Mutational analysis of a nanobody designed against a DUF2283 protein

The target was a bacterial DUF2283 domain-containing protein, possibly a single domain of it.

Target sequence: METAVFKSYENGYYTFLFDNGEDMIFEEVHPRVLKQFDLKIDSSLVGKEFRVSFVEVFDDGDEDFLIYRIESLKPL

Starting nanobody, numbered sequentially: QVQLVESGGGSVQAGGSLRLSCAASGSSISSYVMAWFRQAPGKGREGVAVIGSSTYYRDAVKGRFTISQDNAKNTLYLQMNSLKPEDTAMYYCAAAERLPGSGTRRSRLMPPYWGQGTQVTVSS

A model of the two together, with the target as the first chain:
């Protein structure tokens, strides 16, 4: 459940394909991670495999949702 | 399916404490991301605290509320200290699977399992 391929960034959404065959969409990436891997801009990262950790957090609004935030990426 | 029942709500003066419990049945809470939400009158329901791979708190409660769980008792807790009138709300226990369902591109997860809620009223 920890290994995934970075597929895309579109309009604030980061898509990773996990090794269980499921896409997972993250709305947040910890600033520390973006400093190491600029997923918004660096197209060479598309298709790269990472060990991914993430946490569930609340949206800033008053809503019944959990959102996902990437906490670390480690290249494989 | 997990079924959730909250208890421990009540009336308390500002500065007081309450401990909410959420008893689960049908499944082990260790398999879920567990959370507390609350809804004040006339407002939307908002997240309060979540315990998954780590814990997370809404800023308004950080330092005052503590989420915890006892897997042996299959029970989620919310310790609420230094209560304020603005904490007055119906408090709900919620559960979600640790990963979203297969093949779904989702940016957000609405927990599919909810309790009926327990009322907390904090008077000045």
């Amino acid at each position: 459940m920890e290994t995934a391929v970075f597929k895309s960034y579109e309009n604030g959404y980061y898509t990773f394909l996990f090794d269980n065959g499921e896409d997972m969409i993250f709305e947040e990436v910890h600033p520390r991670v973006l400093k190491q891997f600029d997923l918004k801009i660096d197209s060479s990262l598309v298709g790269k495999e990472f060990r991914v950790s993430f946490v569930e957090v609340f949206d800033d609004g008053d809503e019944d949702f959990l959102i996902y935030r990437i906490e670390s990426l480690k290249p494989l | 399916q997990v079924q959730l029942v909250e208890s421990g709500g009540g009336s308390v003066q500002a500065g007081g404490s309450l401990r909410l419990s959420c008893a689960a049945s049908g499944s082990s809470i260790s398999s879920y991301v567990m959370a507390w939400f609350r809804q004040a009158p006339g407002k939307g329901r908002e997240g309060v605290a979540v315990i998954g791979s780590s814990t997370y708190y809404r800023d308004a409660v950080k330092g005052r509320f503590t989420i915890s769980q006892d897997n042996a008792k299959n029970t989620l807790y919310l310790q609420m200290n230094s209560l304020k009138p603005e904490d007055t709300a119906m408090y709900y226990c919620a559960a979600a699977e640790r990963l979203p369902g297969s093949g779904t591109r989702r940016s957000r997860l609405m927990p599919p399992y909810w309790g009926q809620g327990t009322q907390v009223t904090v008077s000045s």

All structures and effects on binding described here were predicted by computation, not measured.

The first mutant was Tyr56→Asn/Pro100→Ala. Tyr56 in the binder's CDR2 lay against target Val57 and Phe58, while Pro100 in CDR3 grazed target Glu22. Predicted affinity was essentially unchanged, and the starting design remained the parent sequence. Asn56 hydrogen-bonded to the backbone of target Glu56, binder Ser53 also bonded to that residue, and Ala100 made no lasting contact. The new polar bonds may have offset the lost aromatic packing.

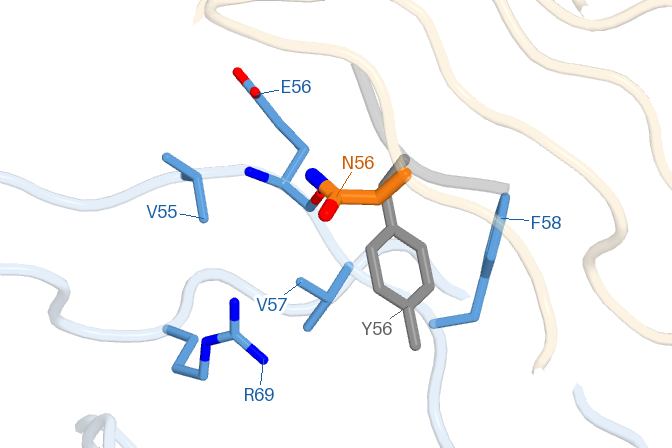
Tyr56→Asn near target Glu56, Val57 and Phe58, with the old side chain gray, the new one orange and target residues blue. Throughout, dashed lines are the polar contacts of just the one model drawn; the description keeps to bonds found in a majority of the models.

Gly52→Tyr/Arg106→Lys/Ser107→Asn/Leu109→Lys altered CDR2 and CDR3. Gly52 and Arg106 brushed target Glu56 and Ile25, respectively, and Ser107 contacted Ile25 and hydrogen-bonded to Glu27. Leu109 rested on target Leu66 and Tyr68, pairing with the Leu66 backbone. This mutant was a poorer predicted binder and could not be placed reliably on the target. A charge at the hydrophobic position 109 was one possible cause.

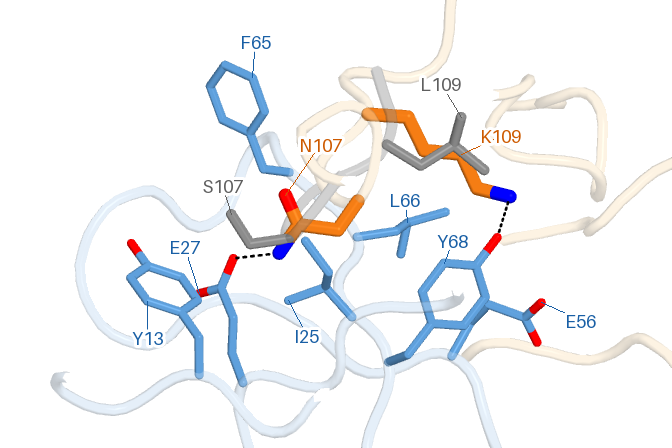
Ser107→Asn and Leu109→Lys with target Ile25, Glu27, Leu66 and Tyr68.

Ser107→Val removed the hydroxyl from the serine that lay against target Ile25 and bonded to Glu27. The mutation was predicted to be harmless but offered no gain, and was not adopted. Val107 kept only the Ile25 contact, suggesting that the hydrogen bond was dispensable.

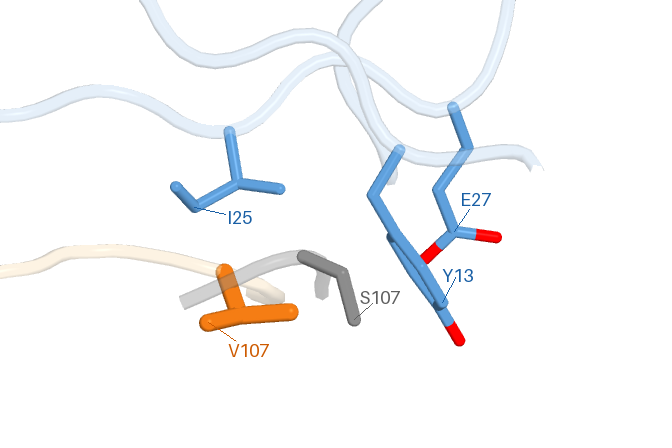
Ser107→Val beside target Tyr13, Ile25 and Glu27.

In Arg58→Gln/Leu99→Ile/Ser102→Arg/Gly103→Trp, the original CDR2 arginine had bonded to the backbone of target Gly61. In CDR3, Leu99 had contacted target Met24 and Phe54, Ser102 had no regular partner, and Gly103 had skimmed Glu22. Predicted affinity decreased. The binding mode became uncertain, so contacts could not explain the result.

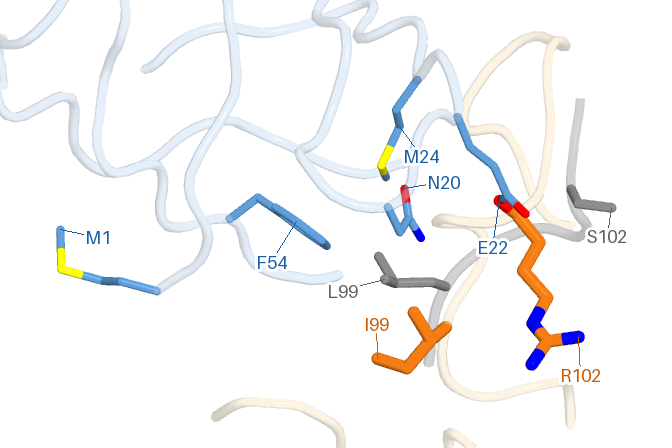
Leu99→Ile and Ser102→Arg near target Glu22, Met24 and Phe54.

Ser54→Phe/Arg108→Ile replaced a CDR2 serine at the edge of target Val55 and a CDR3 arginine that formed salt bridges with target Glu27 and Asp59 while lying along Phe65 and Ile67. The pair was expected to hurt binding, and no dependable complex emerged. Isoleucine cannot pair with acidic side chains, which may have mattered, although Phe54 could also have contributed.

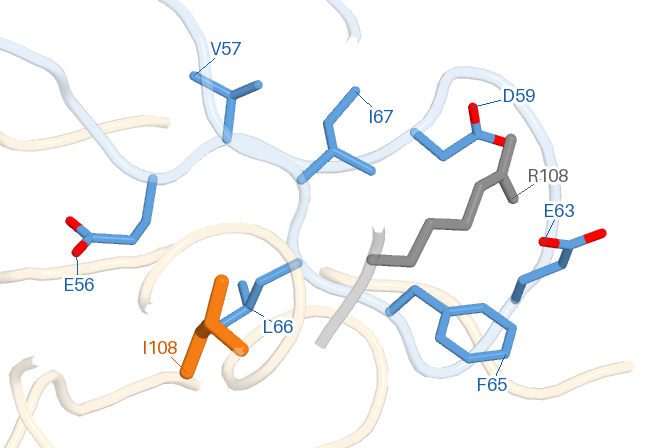
Arg108→Ile, laid onto the parent's pose, near target Asp59, Phe65 and Ile67.

Val50→Trp enlarged a CDR2 residue seated against target Phe58 and Leu66. This mutation was predicted to be harmful and left the binder's position unresolved. The indole ring was probably too large for a hydrophobic site that accommodated valine.

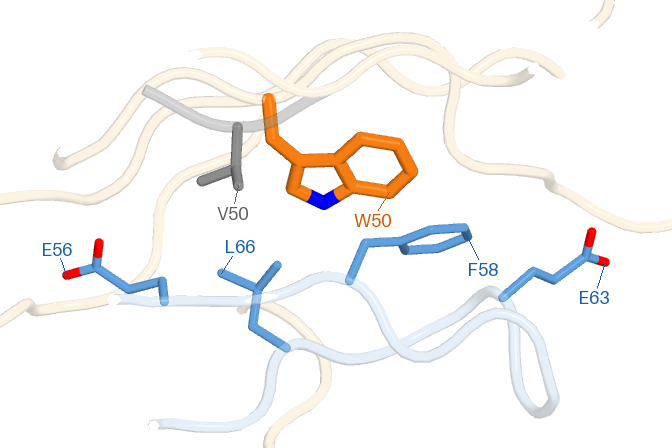
Val50→Trp with target Glu56, Phe58 and Leu66.

Val33→Gln/Leu109→Val changed the CDR1 valine touching target Glu56 and the leucine touching target Leu66 and Tyr68. A poorer predicted binder resulted, without a trustworthy model of the complex. The longer glutamine may have crowded the interface, or the shorter valine may have left a gap.

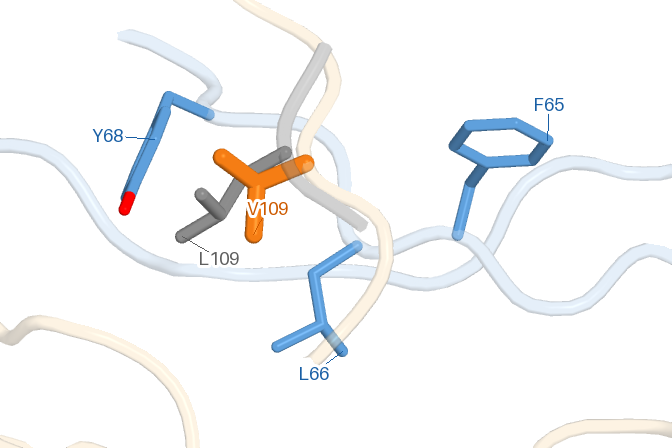
Leu109→Val near target Phe65, Leu66 and Tyr68.

Ser107→Gly deleted the side chain that contacted target Ile25 and Glu27. Predicted affinity increased, and this mutant became the parent sequence. Gly107 only brushed target Ile25 and Tyr68, so new contacts did not account for the gain. Since valine had been neutral, glycine's small size or backbone freedom may have let CDR3 settle more favorably.

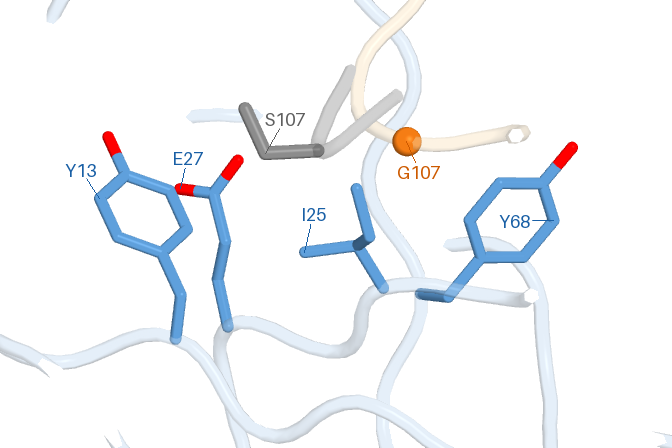
Ser107→Gly with target Ile25, Glu27 and Tyr68.

Gly107→Val/Leu109→Ile introduced β-branched residues at the glycine near target Ile25 and Tyr68 and at the leucine paired with the target Leu66 backbone. The combination was expected to reduce affinity. Val107 contacted Ile25, Ile109 kept the backbone bond, and binder Arg106 reached target Met24, but binder Pro111 lost its contact with Leu66. Giving up the glycine could alone have explained the decrease.

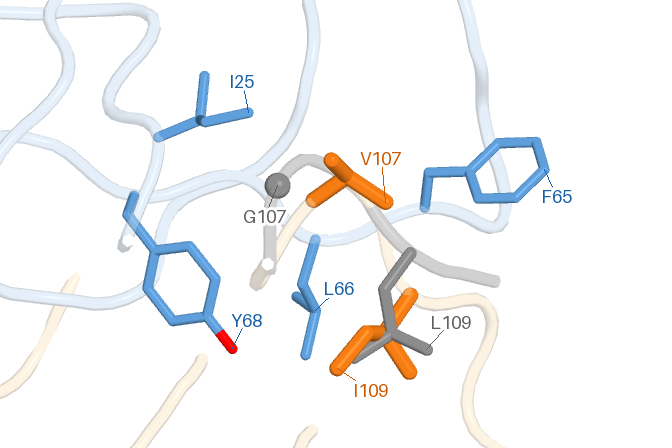
Gly107→Val and Leu109→Ile near target Ile25, Leu66 and Tyr68.

Gly107→Trp put the largest side chain where glycine had lightly touched target Ile25 and Tyr68. Predicted affinity decreased sharply, and no reliable bound arrangement was found. Together with the serine and valine results, this suggested little room for bulk at position 107.

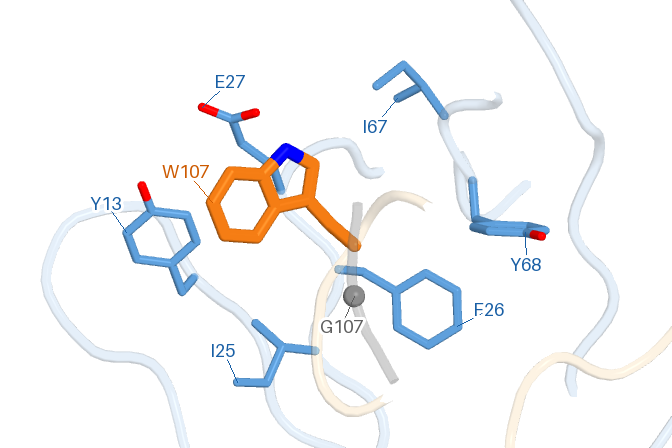
Gly107→Trp among target Tyr13, Ile25, Glu27 and Tyr68.

The next mutant was Ser53→His/Gly103→Tyr/Arg108→Tyr/Leu109→Met. The Ser53 backbone bonded to target Glu56, Gly103 skimmed target Gly21, Arg108 bridged to target Glu27 and Asp59, and Leu109 paired with target Leu66. These mutations were predicted to be harmful together, and the docking geometry was uncertain. Loss of the charge at 108 was a plausible but unisolated cause.

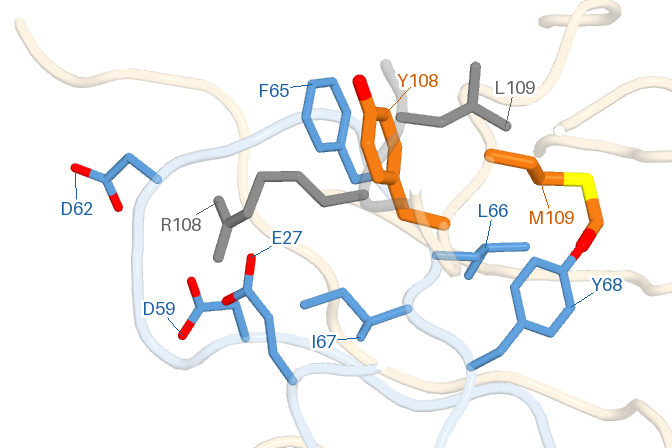
Arg108→Tyr and Leu109→Met with target Glu27, Asp59, Leu66 and Tyr68.

Pro100→Arg/Met110→Arg added positive charges to CDR3, where Pro100 rested against target Glu22 and Met110 against target Asp64 and Phe65. The pair was expected to enhance affinity and was carried into the parent sequence. Both arginines kept those contacts, with Arg100 adding a salt bridge to Glu22 and Arg110 one to Asp64. Better charge matching with the acidic surface was the likely reason, though neither mutation was tested alone.

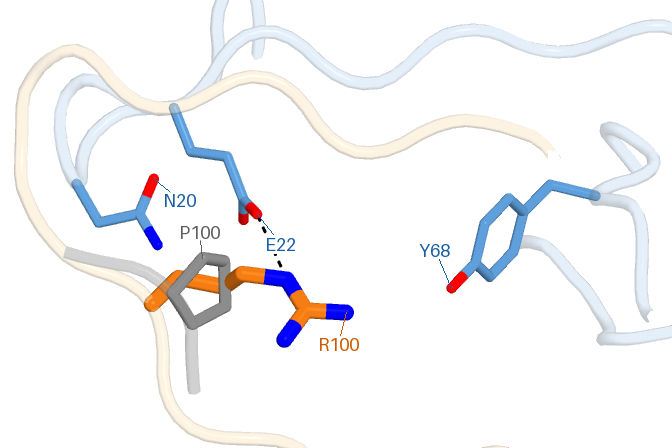
Pro100→Arg beside target Asn20, Glu22 and Tyr68.

Leu109→Gly removed the side chain from the residue paired with the backbone of target Leu66. It gave a poorer predicted binder. The backbone bond survived, but binder Arg100 lost its salt bridge to target Glu22. Leucine may therefore have helped to hold the wider loop in place.

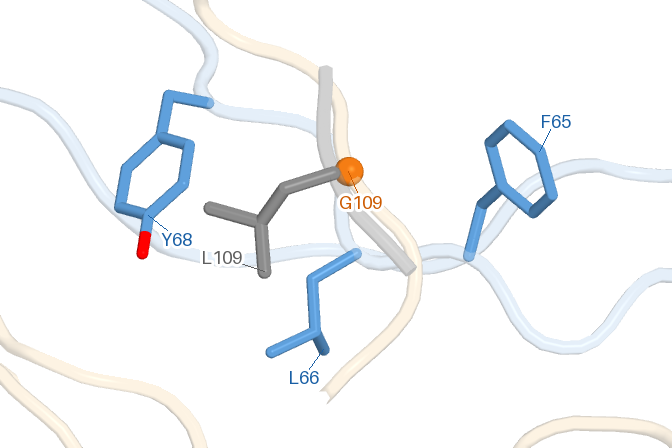
Leu109→Gly near target Phe65, Leu66 and Tyr68.

Thr104→Ser trimmed a methyl group from a CDR3 residue whose backbone bonded to that of target Asp23. Predicted affinity hardly moved, and the parent sequence was retained. Ser104 kept that bond and added one to target Glu22, while binder Arg100 touched target Phe18. The methyl group apparently mattered little.

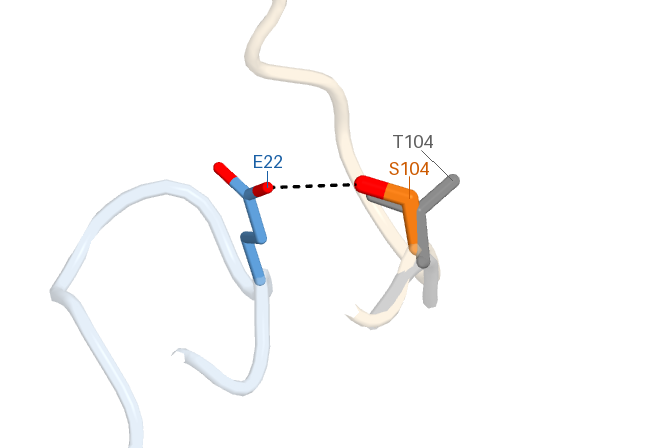
Thr104→Ser beside target Glu22.

Gly107→Arg/Leu109→Ser again changed the glycine near target Ile25 and Tyr68 and the leucine bonded to target Leu66. The mutations were expected to hurt. Arg107 contacted Ile25 and hydrogen-bonded to target Tyr13, and Ser109 kept the backbone bond. However, binder Arg100 and Arg105 lost their salt bridges to target Glu22 and Asp23, and binder Gly103 lost its backbone bond to target Gly21. A shift in CDR3 seemed to outweigh the local gains.

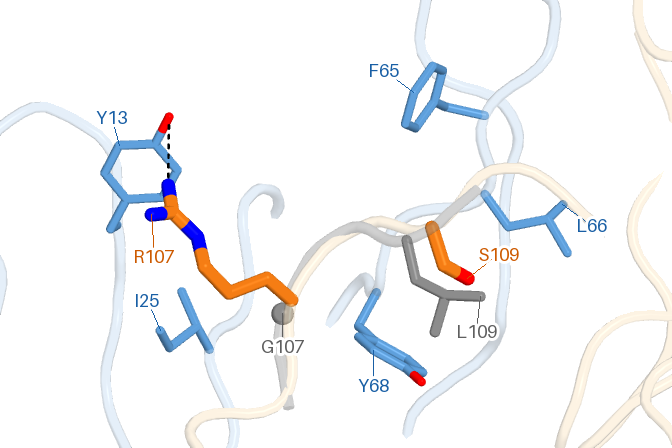
Gly107→Arg and Leu109→Ser with target Tyr13, Ile25, Leu66 and Tyr68.

Ser54→Asn/Arg106→Gly replaced the serine skimming target Val55 and Glu56 and a well-connected CDR3 arginine. Arg106 formed a salt bridge with target Glu22, paired with the backbones of Asp23 and Ile25, and leaned on Tyr68. Predicted affinity decreased. Asn54 contacted Val55 and bonded to the target Phe54 backbone, but Gly106 merely grazed target Tyr13 and Ile25, and several contacts elsewhere were rearranged. Losing the arginine's anchoring probably cost more than the asparagine supplied.

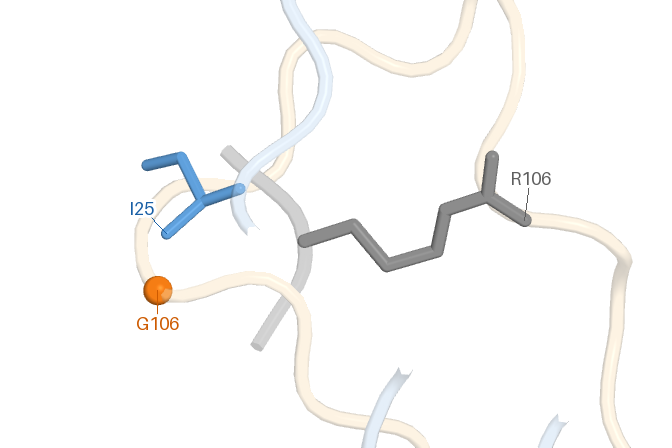
Arg106→Gly near target Ile25, with the parent binder laid onto the mutant's pose.

Leu99→Pro/Arg105→Thr/Arg110→Pro/Pro111→Ile remodeled CDR3. Leu99 by then had no steady partner, Arg105 touched target Ile25 and bridged to Asp23, Arg110 touched target Phe65 and bridged to Asp64, and Pro111 rested on target Leu66. The set was predicted to be helpful and entered the parent sequence. Pro99 brushed target Tyr68, Thr105 stayed against Asp23 and Ile25, and Pro110 stayed against Phe65. Ile111 contacted Asp64, Phe65 and Leu66 and formed a backbone hydrogen bond with Asp64, which proline, lacking an amide hydrogen, could not have donated. Binder Val33 and Ala96 also reached Leu66. These gains may have outweighed the salt bridges lost from binder positions 105 and 110 and framework Arg45, but no mutation could be credited individually.

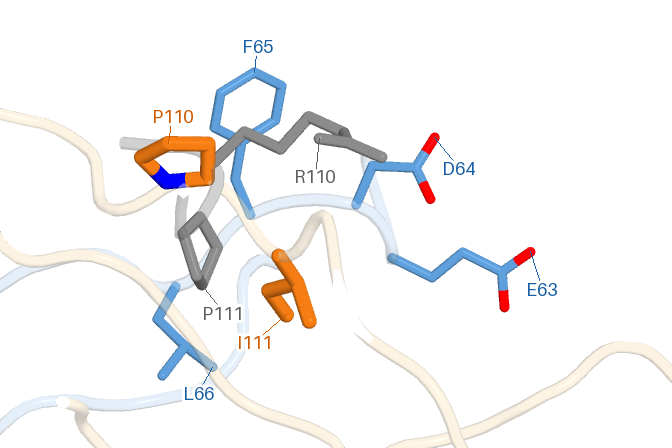
Arg110→Pro and Pro111→Ile along target Glu63, Asp64, Phe65 and Leu66.

Ile29→Leu/Val33→Thr changed CDR1, where Ile29 made no consistent target contact and Val33 touched target Glu56 and Leu66. The pair was predicted to be neutral and was not kept. Leu29 also lacked a partner, while Thr33 hydrogen-bonded to Glu56 and lost contact with Leu66, which framework Phe37 now touched. The polar gain and hydrophobic loss may have canceled.

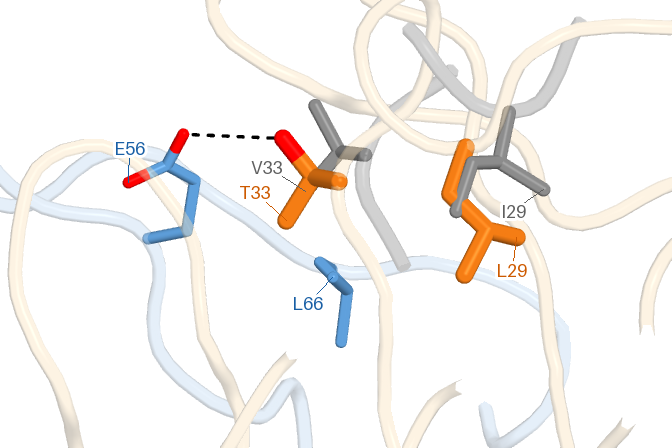
Ile29→Leu and Val33→Thr with target Glu56 and Leu66.

Gly52→Val/Ser53→Leu/Arg108→Tyr/Ile111→Thr affected both CDR2 and CDR3. Gly52 grazed target Glu56, and Ser53 hydrogen-bonded to it. Arg108 bridged to target Glu27, Asp59 and Asp62, and Ile111 lay along target Asp64, Phe65 and Leu66. This was a much poorer predicted binder, with no credible placement on the target. The simultaneous loss of a hydroxyl, a charge and hydrophobic surface probably disturbed several anchors.

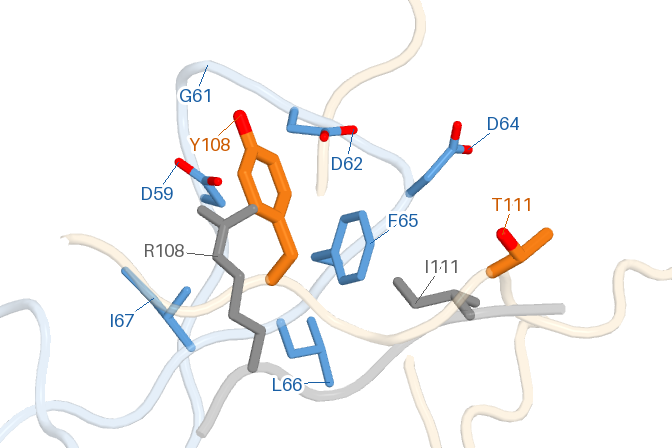
Arg108→Tyr and Ile111→Thr, laid onto the parent's pose, near target Asp59, Asp62, Phe65 and Leu66.

The best design overall carried Leu99→Pro/Pro100→Arg/Arg105→Thr/Ser107→Gly/Met110→Pro/Pro111→Ile, all in CDR3. It was a far better predicted binder than the starting nanobody, although its modeled interface was only moderately confident.

Final sequence: QVQLVESGGGSVQAGGSLRLSCAASGSSISSYVMAWFRQAPGKGREGVAVIGSSTYYRDAVKGRFTISQDNAKNTLYLQMNSLKPEDTAMYYCAAAERPRGSGTTRGRLPIPYWGQGTQVTVSS

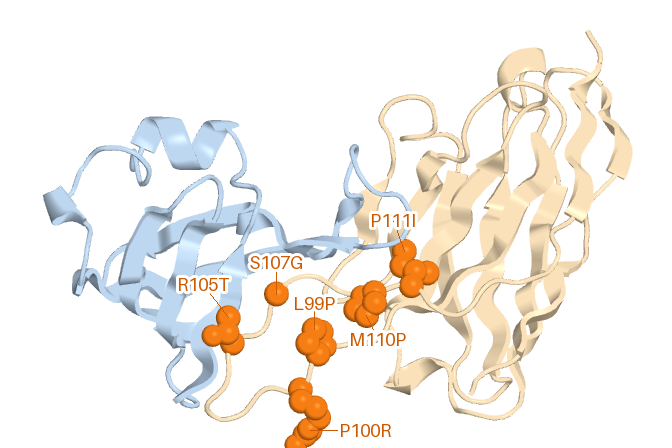
The final complex, with the target pale blue, the binder pale orange and side chains differing from the start as orange spheres.

Overall, the predictions favored a CDR3 that paired with the target backbone, through binder Arg106 at Asp23 and Ile25, Leu109 at Leu66, and Ile111 at Asp64. Nonpolar binder residues at 33, 50, 96 and 109 to 111 covered the target patch of Phe58, Phe65, Leu66 and Tyr68. Arginines at 106 and 108 matched target Glu22 and the Glu27, Asp59 and Asp62 cluster, and the small, polar Ser53 bonded to target Glu56. Glycine was preferred at binder position 107, whereas threonine at 33 and serine at 104 were tolerated.

The predictions disfavored tryptophan at 50 or 107 and glycine at 109. Every mutant replacing Arg106, Arg108 or Leu109 was a poorer predicted binder, although only Leu109 was changed alone. Charge appeared useful at selected sites, but the favored design gave up several salt bridges while gaining backbone pairing and close hydrophobic contact around target Leu66.